# Designing an antibody against a sweet flag defensin-like protein

A positively charged lysine, next to a tyrosine at the end of a short helix, is the landmark of this site on a defensin-like protein from Acorus calamus. The binder is an antibody Fv with two chains, VH and VL. All structures and effects here come from computer predictions, not measurements.

Target: MEAKRAVMFMFLVIFVSWGTMKAEASPCVVESSVFKPPCLDSSSCKATCIKYDCAFDGGCGGGSDPQCFCYKRTC

Starting design: VH: QVQLVQSGAEVKKPGSSVKVSCRASGGSRRNIYISWVRQAPGQGLEWMGGINVNYGRPHYAQKFQGRVTITADASTSTAYMELSSLRSEDTAVYYCARDQLTFDSLRGSLHSAMAYWGQGTLVTVSS VL: AIRMTQSPSSVSASVGDRVTITCRASQSISSKLAWYQQKPGKAPKLLIYSASTLQSGVPSRFSGSGSGTDFTLTISSLQPEDFATYYCQQNFGVSDTFGPGTKVDIK

Predicted structure:
């Protein structure tokens, strides 16, 4: 009886952790609403995204016309 | 034109809390970032933290982490700063300030500066 | 955290003098530096942003220069109304830091 309860508890913890990992694996990436191109300073872009775009990270991206992209938990 | 109006002066006992308000009016209602800056008598300016009013997301100076709570009401464009466990060294004028954003196209970066300031709120902590 | 220093801590000067105030950051902040003037009993006033750009309505006798770690504020011809304390401020990251201030007294 107790060994079955312990095994069930361990499976519950593993499944919850796995579900949490899946939710975190797909962040929204959007262009900053504030940072105008060109984006040549990724540390400035990151600070802008966190401060003004409700993001947790950011960086300059794109080829010949770099833009500031913000990484948000939800769009 | 942007204006910031703060709540009135307060006298507090040690160990209590104070909550100061800052209402922004004029200018864009988007991208409102309010900082809180204090100045003890005869001392310099000290940044405490700030908040994006539109998202309600605060940021704190490490020195004040755990004692200061910064909140906002987007519908009234108002920011609040609450400082708990007050001590006599918390006697200061507390300012709110709103950022002005400027794009630097040459460097491809964004600059900010506190262009708009409230009138200040004197908080006196005494026994 | 980025530490900011200012020099000198105070200066006495005559009307018409050129006054130079320096500000140093503990790491490169590019040009993300502002200068503020504060008179006794008043809120600070923005003078210079982006290290060298004059804020609207600020007299042209004020100028700023520098990038990286070393910055200067210059008052080309000191006026009686320039008696005040001057602060630099970095805004490179999310956290801001002010310099300790430089008090300018008129002789």
């Amino acid at each position: 009886m107790e060994a079955k309860r312990a095994v069930m508890f361990m499976f519950l913890v593993i499944f919850v952790s796995w579900g949490t990992m899946k939710a975190e694996a797909s962040p929204c990436v959007v262009e900053s609403s504030v940072f105008k191109p060109p984006c040549l300073d990724s540390s400035s872009c990151k600070a802008t995204c966190i401060k003004y775009d409700c993001a947790f990270d950011g960086g300059c991206g794109g080829g010949s016309d770099p833009q500031c992209f913000c990484y948000k938990r939800t769009c | 034109q942007v204006q910031l109006v703060q709540s009135g002066a307060e006298v507090k006992k040690p160990g209590s809390s104070v909550k100061v308000s800052c209402r922004a009016s004029g200018g864009s209602r988007r991208n409102i970032y309010i900082s809180w800056v204090r100045q003890a008598p005869g001392q310099g300016l000290e940044w405490m933290g700030g908040i994006n009013v539109n998202y309600g997301r605060p940021h704190y100076a490490q020195k004040f982490q755990g004692r200061v709570t910064i909140t906002a009401d987007a519908s009234t464009s108002t920011a609040y700063m609450e400082l708990s466990s007050l001590r006599s060294e918390d006697t200061a004028v507390y300012y709110c300030a709103r950022d002005q954003l400027t794009f630097d196209s040459l460097r491809g970066s964004l600059h900010s500066a506190m262009a708009y300031w409230g009138q200040g709120t004197l908080v006196t902590v005494s026994s | 955290a980025i530490r900011m220093t200012q020099s000198p801590s105070s200066v006495s000067a005559s009307v018409g003098d050129r006054v130079t105030i320096t500000c140093r950051a503990s790491q490169s902040i590019s040009s993300k530096l502002a200068w503020y003037q504060q008179k006794p009993g008043k809120a600070p006033k923005l003078l210079i942003y982006s290290a060298s750009t004059l804020q609207s309505g600020v007299p042209s006798r004020f100028s700023g220069s520098g990038s990286g770690t070393d910055f200067t504020l210059t008052i080309s011809s000191l006026q009686p109304e320039d008696f005040a304390t001057y602060y630099c401020q970095q805004n490179f990251g999310v956290s801001d830091t002010f310099g300790p201030g430089t008090k300018v007294d008129i002789k």

Residues are numbered sequentially along each chain, not by an antibody scheme. Binder residues carry VH or VL, and unlabelled residues are the target's.

At the start, VH Asp99 pairs with that lysine, Lys51, and VH Tyr33 lies against both it and Tyr52. CDR-H3 also reaches the target loop running from Phe35 to Asp41. Each trial edits the template, the best design so far.

## Trial 1

Q: Is VL Phe92Leu predicted to improve binding?

A: Yes, and the edit joins the template. In CDR-L3, the phenylalanine rests against Ser43 on the target helix, whereas leucine only grazes Ser43 and Ala47. Elsewhere, VH Ser112 gains a hydrogen bond to Lys51 and VH Phe103 leaves Pro37. A smaller side chain may let the antibody settle better around the helix.

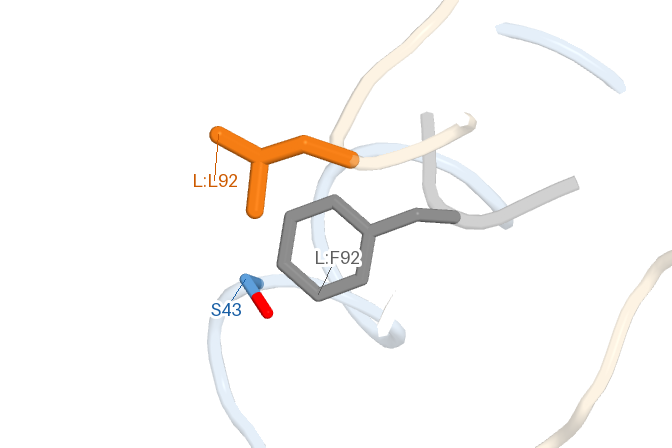
VL Phe92Leu near target Ser43, with the old side chain gray, the new one orange and target residues blue. Dashes in these pictures mark polar contacts in a single prediction; the discussion ignores those that don't recur across predictions.

## Trial 2

Q: Is VH Tyr55Met + Phe103Glu + Gly108Ile expected to disrupt association?

A: Yes, severely, so the template stands. In CDR-H2, VH Tyr55 covers Tyr52, Asp53 and Cys54, but methionine reaches only Cys54. In CDR-H3, glutamate gives up the phenylalanine's packing on Phe35 and Lys36, and isoleucine loses the glycine's backbone hydrogen bonds to Leu40 and Asp41. No single edit can be blamed.

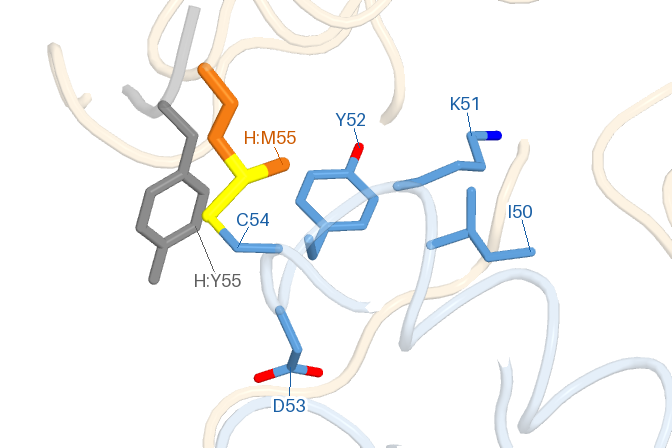
VH Tyr55Met beside the target stretch from Ile50 to Cys54.

## Trial 3

Q: Is VH Leu101Met favourable or unfavourable for predicted binding?

A: Strongly unfavourable, and it is dropped. This CDR-H3 leucine lies against Tyr52. Methionine keeps that contact and adds Val34, while VH Ser109 loses hydrogen bonds to Asp41 and Ser44. The longer, more flexible side chain may unsettle the loop, though the contacts hardly explain so large a decline.

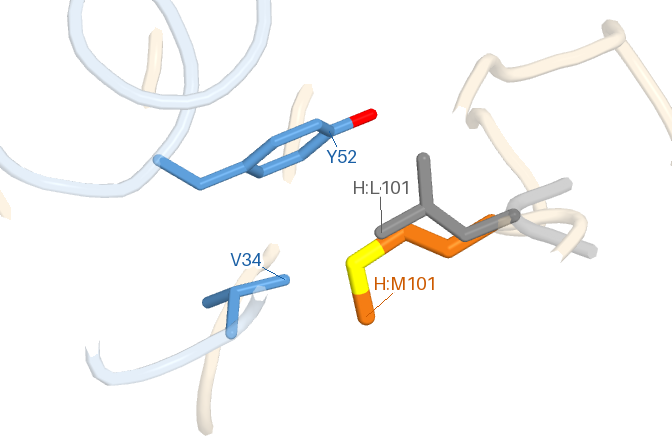
VH Leu101Met with target Val34 and Tyr52.

## Trial 4

Q: If VH Asn31Ile were the only difference from the template, would predicted binding remain the same?

A: No, it would decrease, so asparagine stays. Both residues touch Tyr52 from CDR-H1, and isoleucine also reaches Val34. VH Ser112 switches its hydrogen bond from Lys51 to Tyr52, and VH Asn52 stops packing on Lys51. Despite small gains elsewhere, the extra hydrophobic contact may come at the expense of the hold on the lysine.

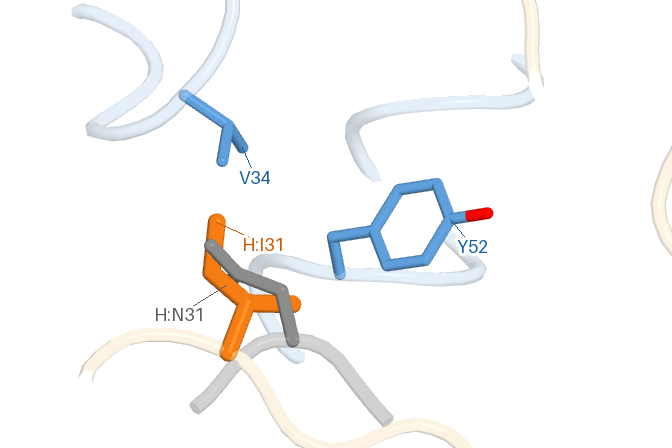
VH Asn31Ile with target Val34 and Tyr52.

## Trial 5

Q: Does VH Gly108Asp improve binding in the model?

A: No, it makes it far worse and is discarded. The glycine's backbone bonds to the backbone of Leu40 and Asp41, while the variant cannot be placed reliably on the target. Aspartate plausibly crowds this close approach and brings negative charge near Asp41.

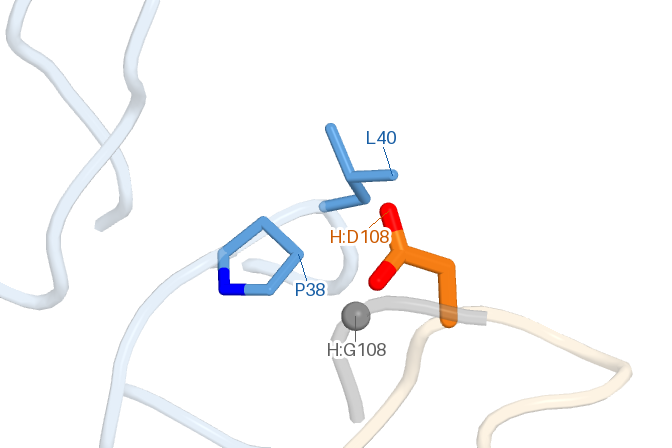
VH Gly108Asp laid onto the template's pose, with target Pro38 and Leu40.

## Trial 6

Q: Is VH Gly108Leu predicted to disrupt association?

A: Yes, greatly, and glycine stays. Leucine forfeits the backbone hydrogen bonds and merely brushes Pro38 and Leu40. Since an uncharged replacement also fares badly, the likely requirement is glycine's small size or backbone freedom.

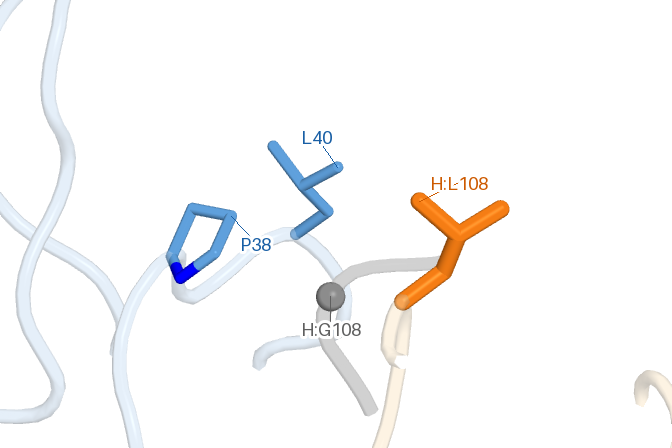
VH Gly108Leu with target Pro38 and Leu40.

## Trial 7

Q: Is VL Lys32Gly expected to be favourable or unfavourable for binding?

A: Unfavourable, so the template is unchanged. This CDR-L1 lysine forms a salt bridge with Asp41, and glycine makes no lasting contact. VH Ser109 also loses its hydrogen bonds to Asp41 and Ser44. The target's aspartate seems to benefit from a polar partner here.

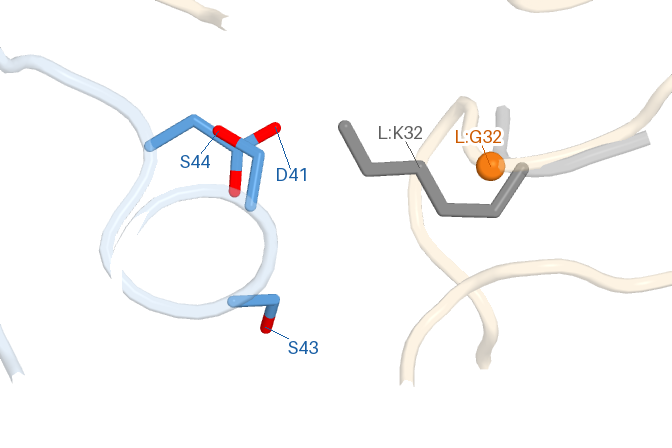
VL Lys32Gly with target Asp41, Ser43 and Ser44.

## Trial 8

Q: With VH Arg107Trp as the only change, would modelled binding remain the same?

A: No, it would decrease, and the edit is dropped. This CDR-H3 arginine only skims Leu40, and tryptophan does little more, skimming Leu40 and Asp41. VH Leu110 loses contact with Val34. The large ring finds nothing to bury itself against, and removing a positive charge near Asp41 may also cost something.

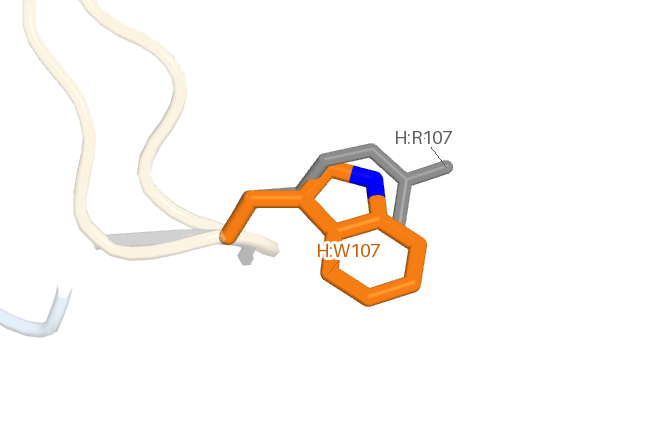
VH Arg107Trp, with no target residue close enough to be drawn.

## Trial 9

Q: Is VH Tyr55Arg predicted to improve binding?

A: No, it makes binding far worse, so tyrosine stays. The ring lies across Tyr52, Asp53 and Cys54, whereas the arginine variant has no dependable bound position. Although arginine could in principle pair with Asp53, this patch appears to prefer the tyrosine's broad face.

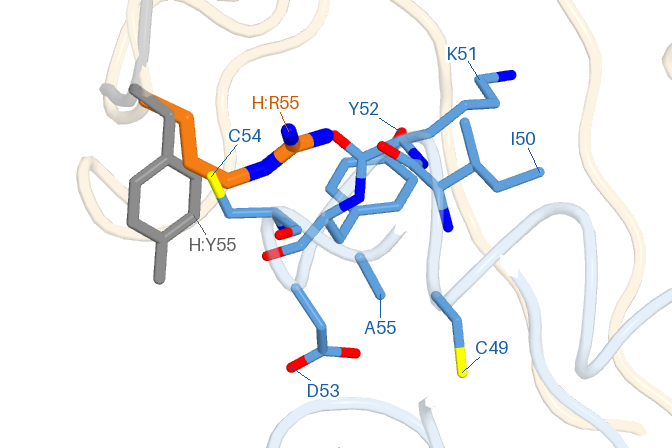
VH Tyr55Arg laid onto the template's pose, with target residues Cys49 to Ala55.

## Trial 10

Q: Does VH Tyr55Phe + VL Leu92Asn + VL Gly93Leu disrupt the modelled association?

A: Yes, severely, and none is kept. The edits remove the hydroxyl from the ring covering Tyr52 to Cys54, and add polarity and bulk where CDR-L3 lightly meets Ser43 and Ala47. The variant's placement is too uncertain to read contacts from, and the result does not show that the hydroxyl itself matters.

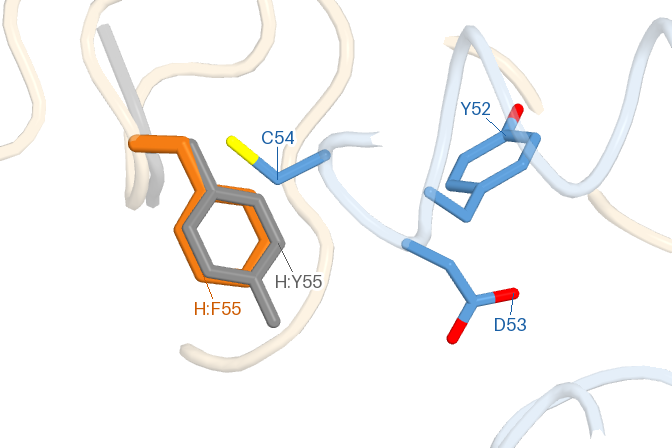
VH Tyr55Phe with target Tyr52, Asp53 and Cys54.

## Trial 11

Q: Is VH Leu110Ala favourable or unfavourable for predicted binding?

A: Favourable, and it enters the template. This CDR-H3 leucine contacts Val34, Phe35 and Thr48. Alanine keeps only Phe35 of these, but its backbone hydrogen-bonds to Ser44, and VH Asp99 now packs against Tyr52. Less bulk may let the loop sit more comfortably. VH Ser109 again loses its hydrogen bonds, so that loss alone is unlikely to explain trials 3 and 7.

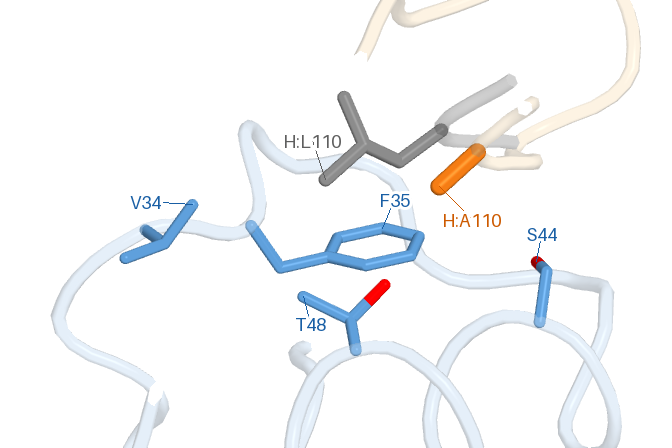
VH Leu110Ala with target Val34, Phe35, Ser44 and Thr48.

## Trial 12

Q: If VH Gly108Asp were the only difference from this new template, would predicted binding remain the same?

A: No, it would fall sharply, so glycine stays. Aspartate packs against Pro38 and Leu40 and keeps the backbone bond to Leu40, but loses the one to Asp41. VH Asp99 also lets go of Tyr52. Even with a smaller residue nearby, a side chain here seems to displace the loop.

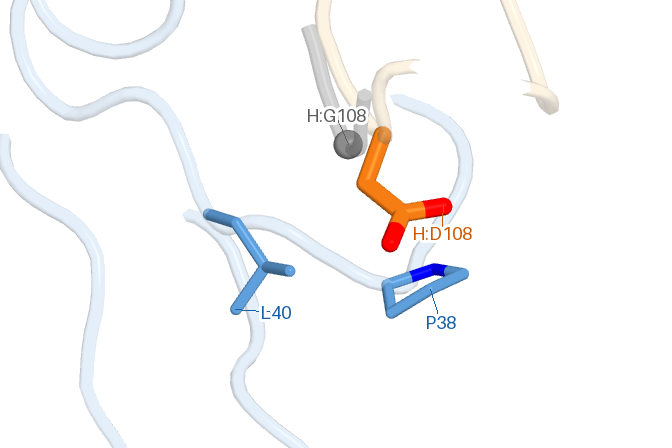
VH Gly108Asp with target Pro38 and Leu40.

## Trial 13

Q: Is VH Arg107His + VH Ser112Trp + VL Gly93Asp expected to improve binding?

A: No, it makes binding far worse and is set aside. No trustworthy complex emerges. In the template, VH Arg107 and VL Gly93 are marginal contacts, while VH Ser112 in CDR-H3 hydrogen-bonds to Lys51. Crowding of the lysine by tryptophan is plausible, but this trial cannot separate the edits.

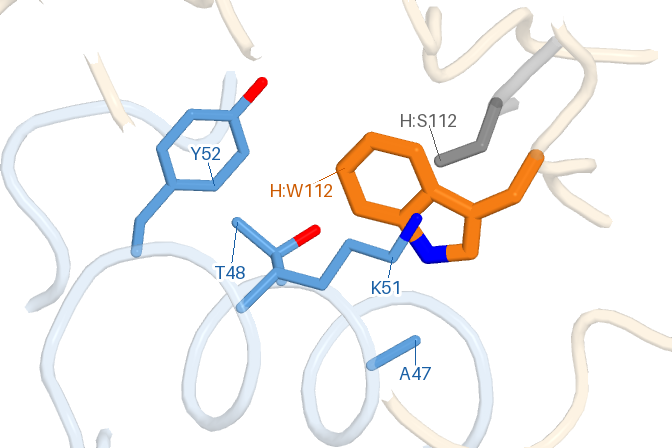
VH Ser112Trp with target Ala47, Thr48, Lys51 and Tyr52.

## Trial 14

Q: Is VH Ser112Thr predicted to disrupt association?

A: No, association is essentially unaffected, and the template keeps serine. Threonine loses the hydrogen bond to Lys51 and sits loosely by Lys51 and Tyr52. VH Asp99 releases Tyr52 as VH Tyr55 gains contact with it. Either these changes offset one another, or the serine's bond contributes little.

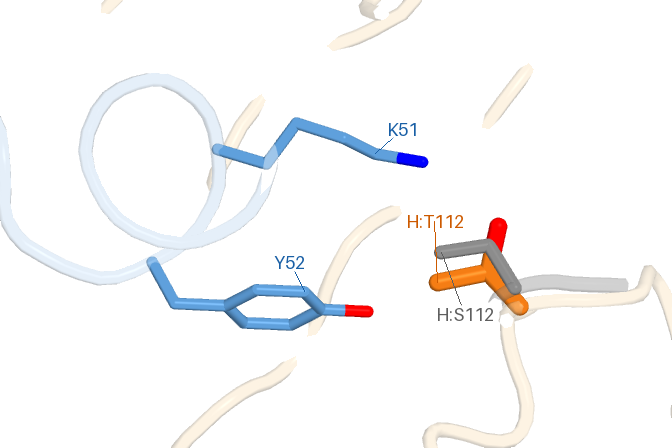
VH Ser112Thr with target Lys51 and Tyr52.

## Trial 15

Q: Is VH Asp99His + VH Ser112Asp + VL Lys32His favourable or unfavourable for modelled binding?

A: Favourable, and all three are kept. VH Asp112 takes over the roles of VH Asp99, forming a salt bridge with Lys51 and both hydrogen-bonding to and packing against Tyr52. VH His99 still hydrogen-bonds to Lys51. VL His32 replaces the salt bridge to Asp41 with a hydrogen bond. The relocated negative charge may suit the lysine better, but the gain belongs to the set.

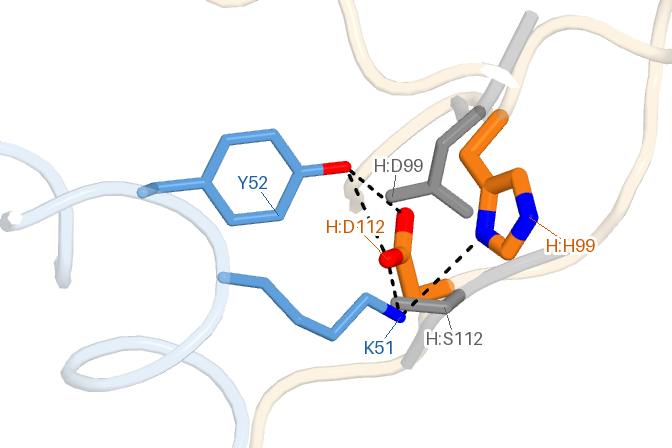
VH Asp99His + Ser112Asp with target Lys51 and Tyr52.

## The best design

The design from trial 15 is the best overall, with a confidently modelled interface and predicted binding far better than at the start. It carries VH Asp99His + Leu110Ala + Ser112Asp and VL Lys32His + Phe92Leu.

Final design: VH: QVQLVQSGAEVKKPGSSVKVSCRASGGSRRNIYISWVRQAPGQGLEWMGGINVNYGRPHYAQKFQGRVTITADASTSTAYMELSSLRSEDTAVYYCARHQLTFDSLRGSAHDAMAYWGQGTLVTVSS VL: AIRMTQSPSSVSASVGDRVTITCRASQSISSHLAWYQQKPGKAPKLLIYSASTLQSGVPSRFSGSGSGTDFTLTISSLQPEDFATYYCQQNLGVSDTFGPGTKVDIK

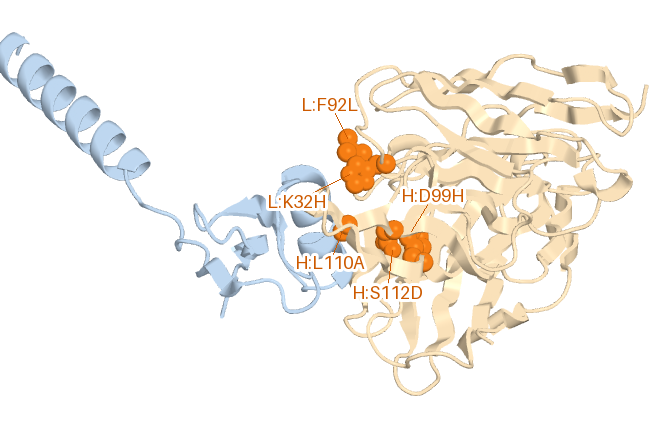
The final complex, with the target pale blue, the binder pale orange and side chains that differ from the start as orange spheres.

## What this target wants

The predictions favor surrounding Lys51 and Tyr52 with an acidic side chain, hydrogen-bond partners and close packing. VH Asp112 and His99 supply the polar contacts, while VH Tyr33, Asn31 and Leu101 pack alongside. VH Tyr55 covers Asp53 and Cys54, and VH Asn52 and Arg57 bond to the target's backbone.

Along the Val34 to Asp41 loop, they favor glycine at VH 108 for backbone pairing and a polar partner for Asp41 at VL 32. VH Phe103 covers Val34 to Lys36, though it is never edited alone. Near the start of the helix, smaller hydrophobic residues do better: alanine at VH 110 and leucine at VL 92.

The predictions argue against adding a side chain at VH 108, stripping the one at VL 32, or placing arginine at VH 55. They also discourage extra hydrophobic reach or bulk at VH 31, 101 and 107, where touching more of the target comes with weaker predicted binding.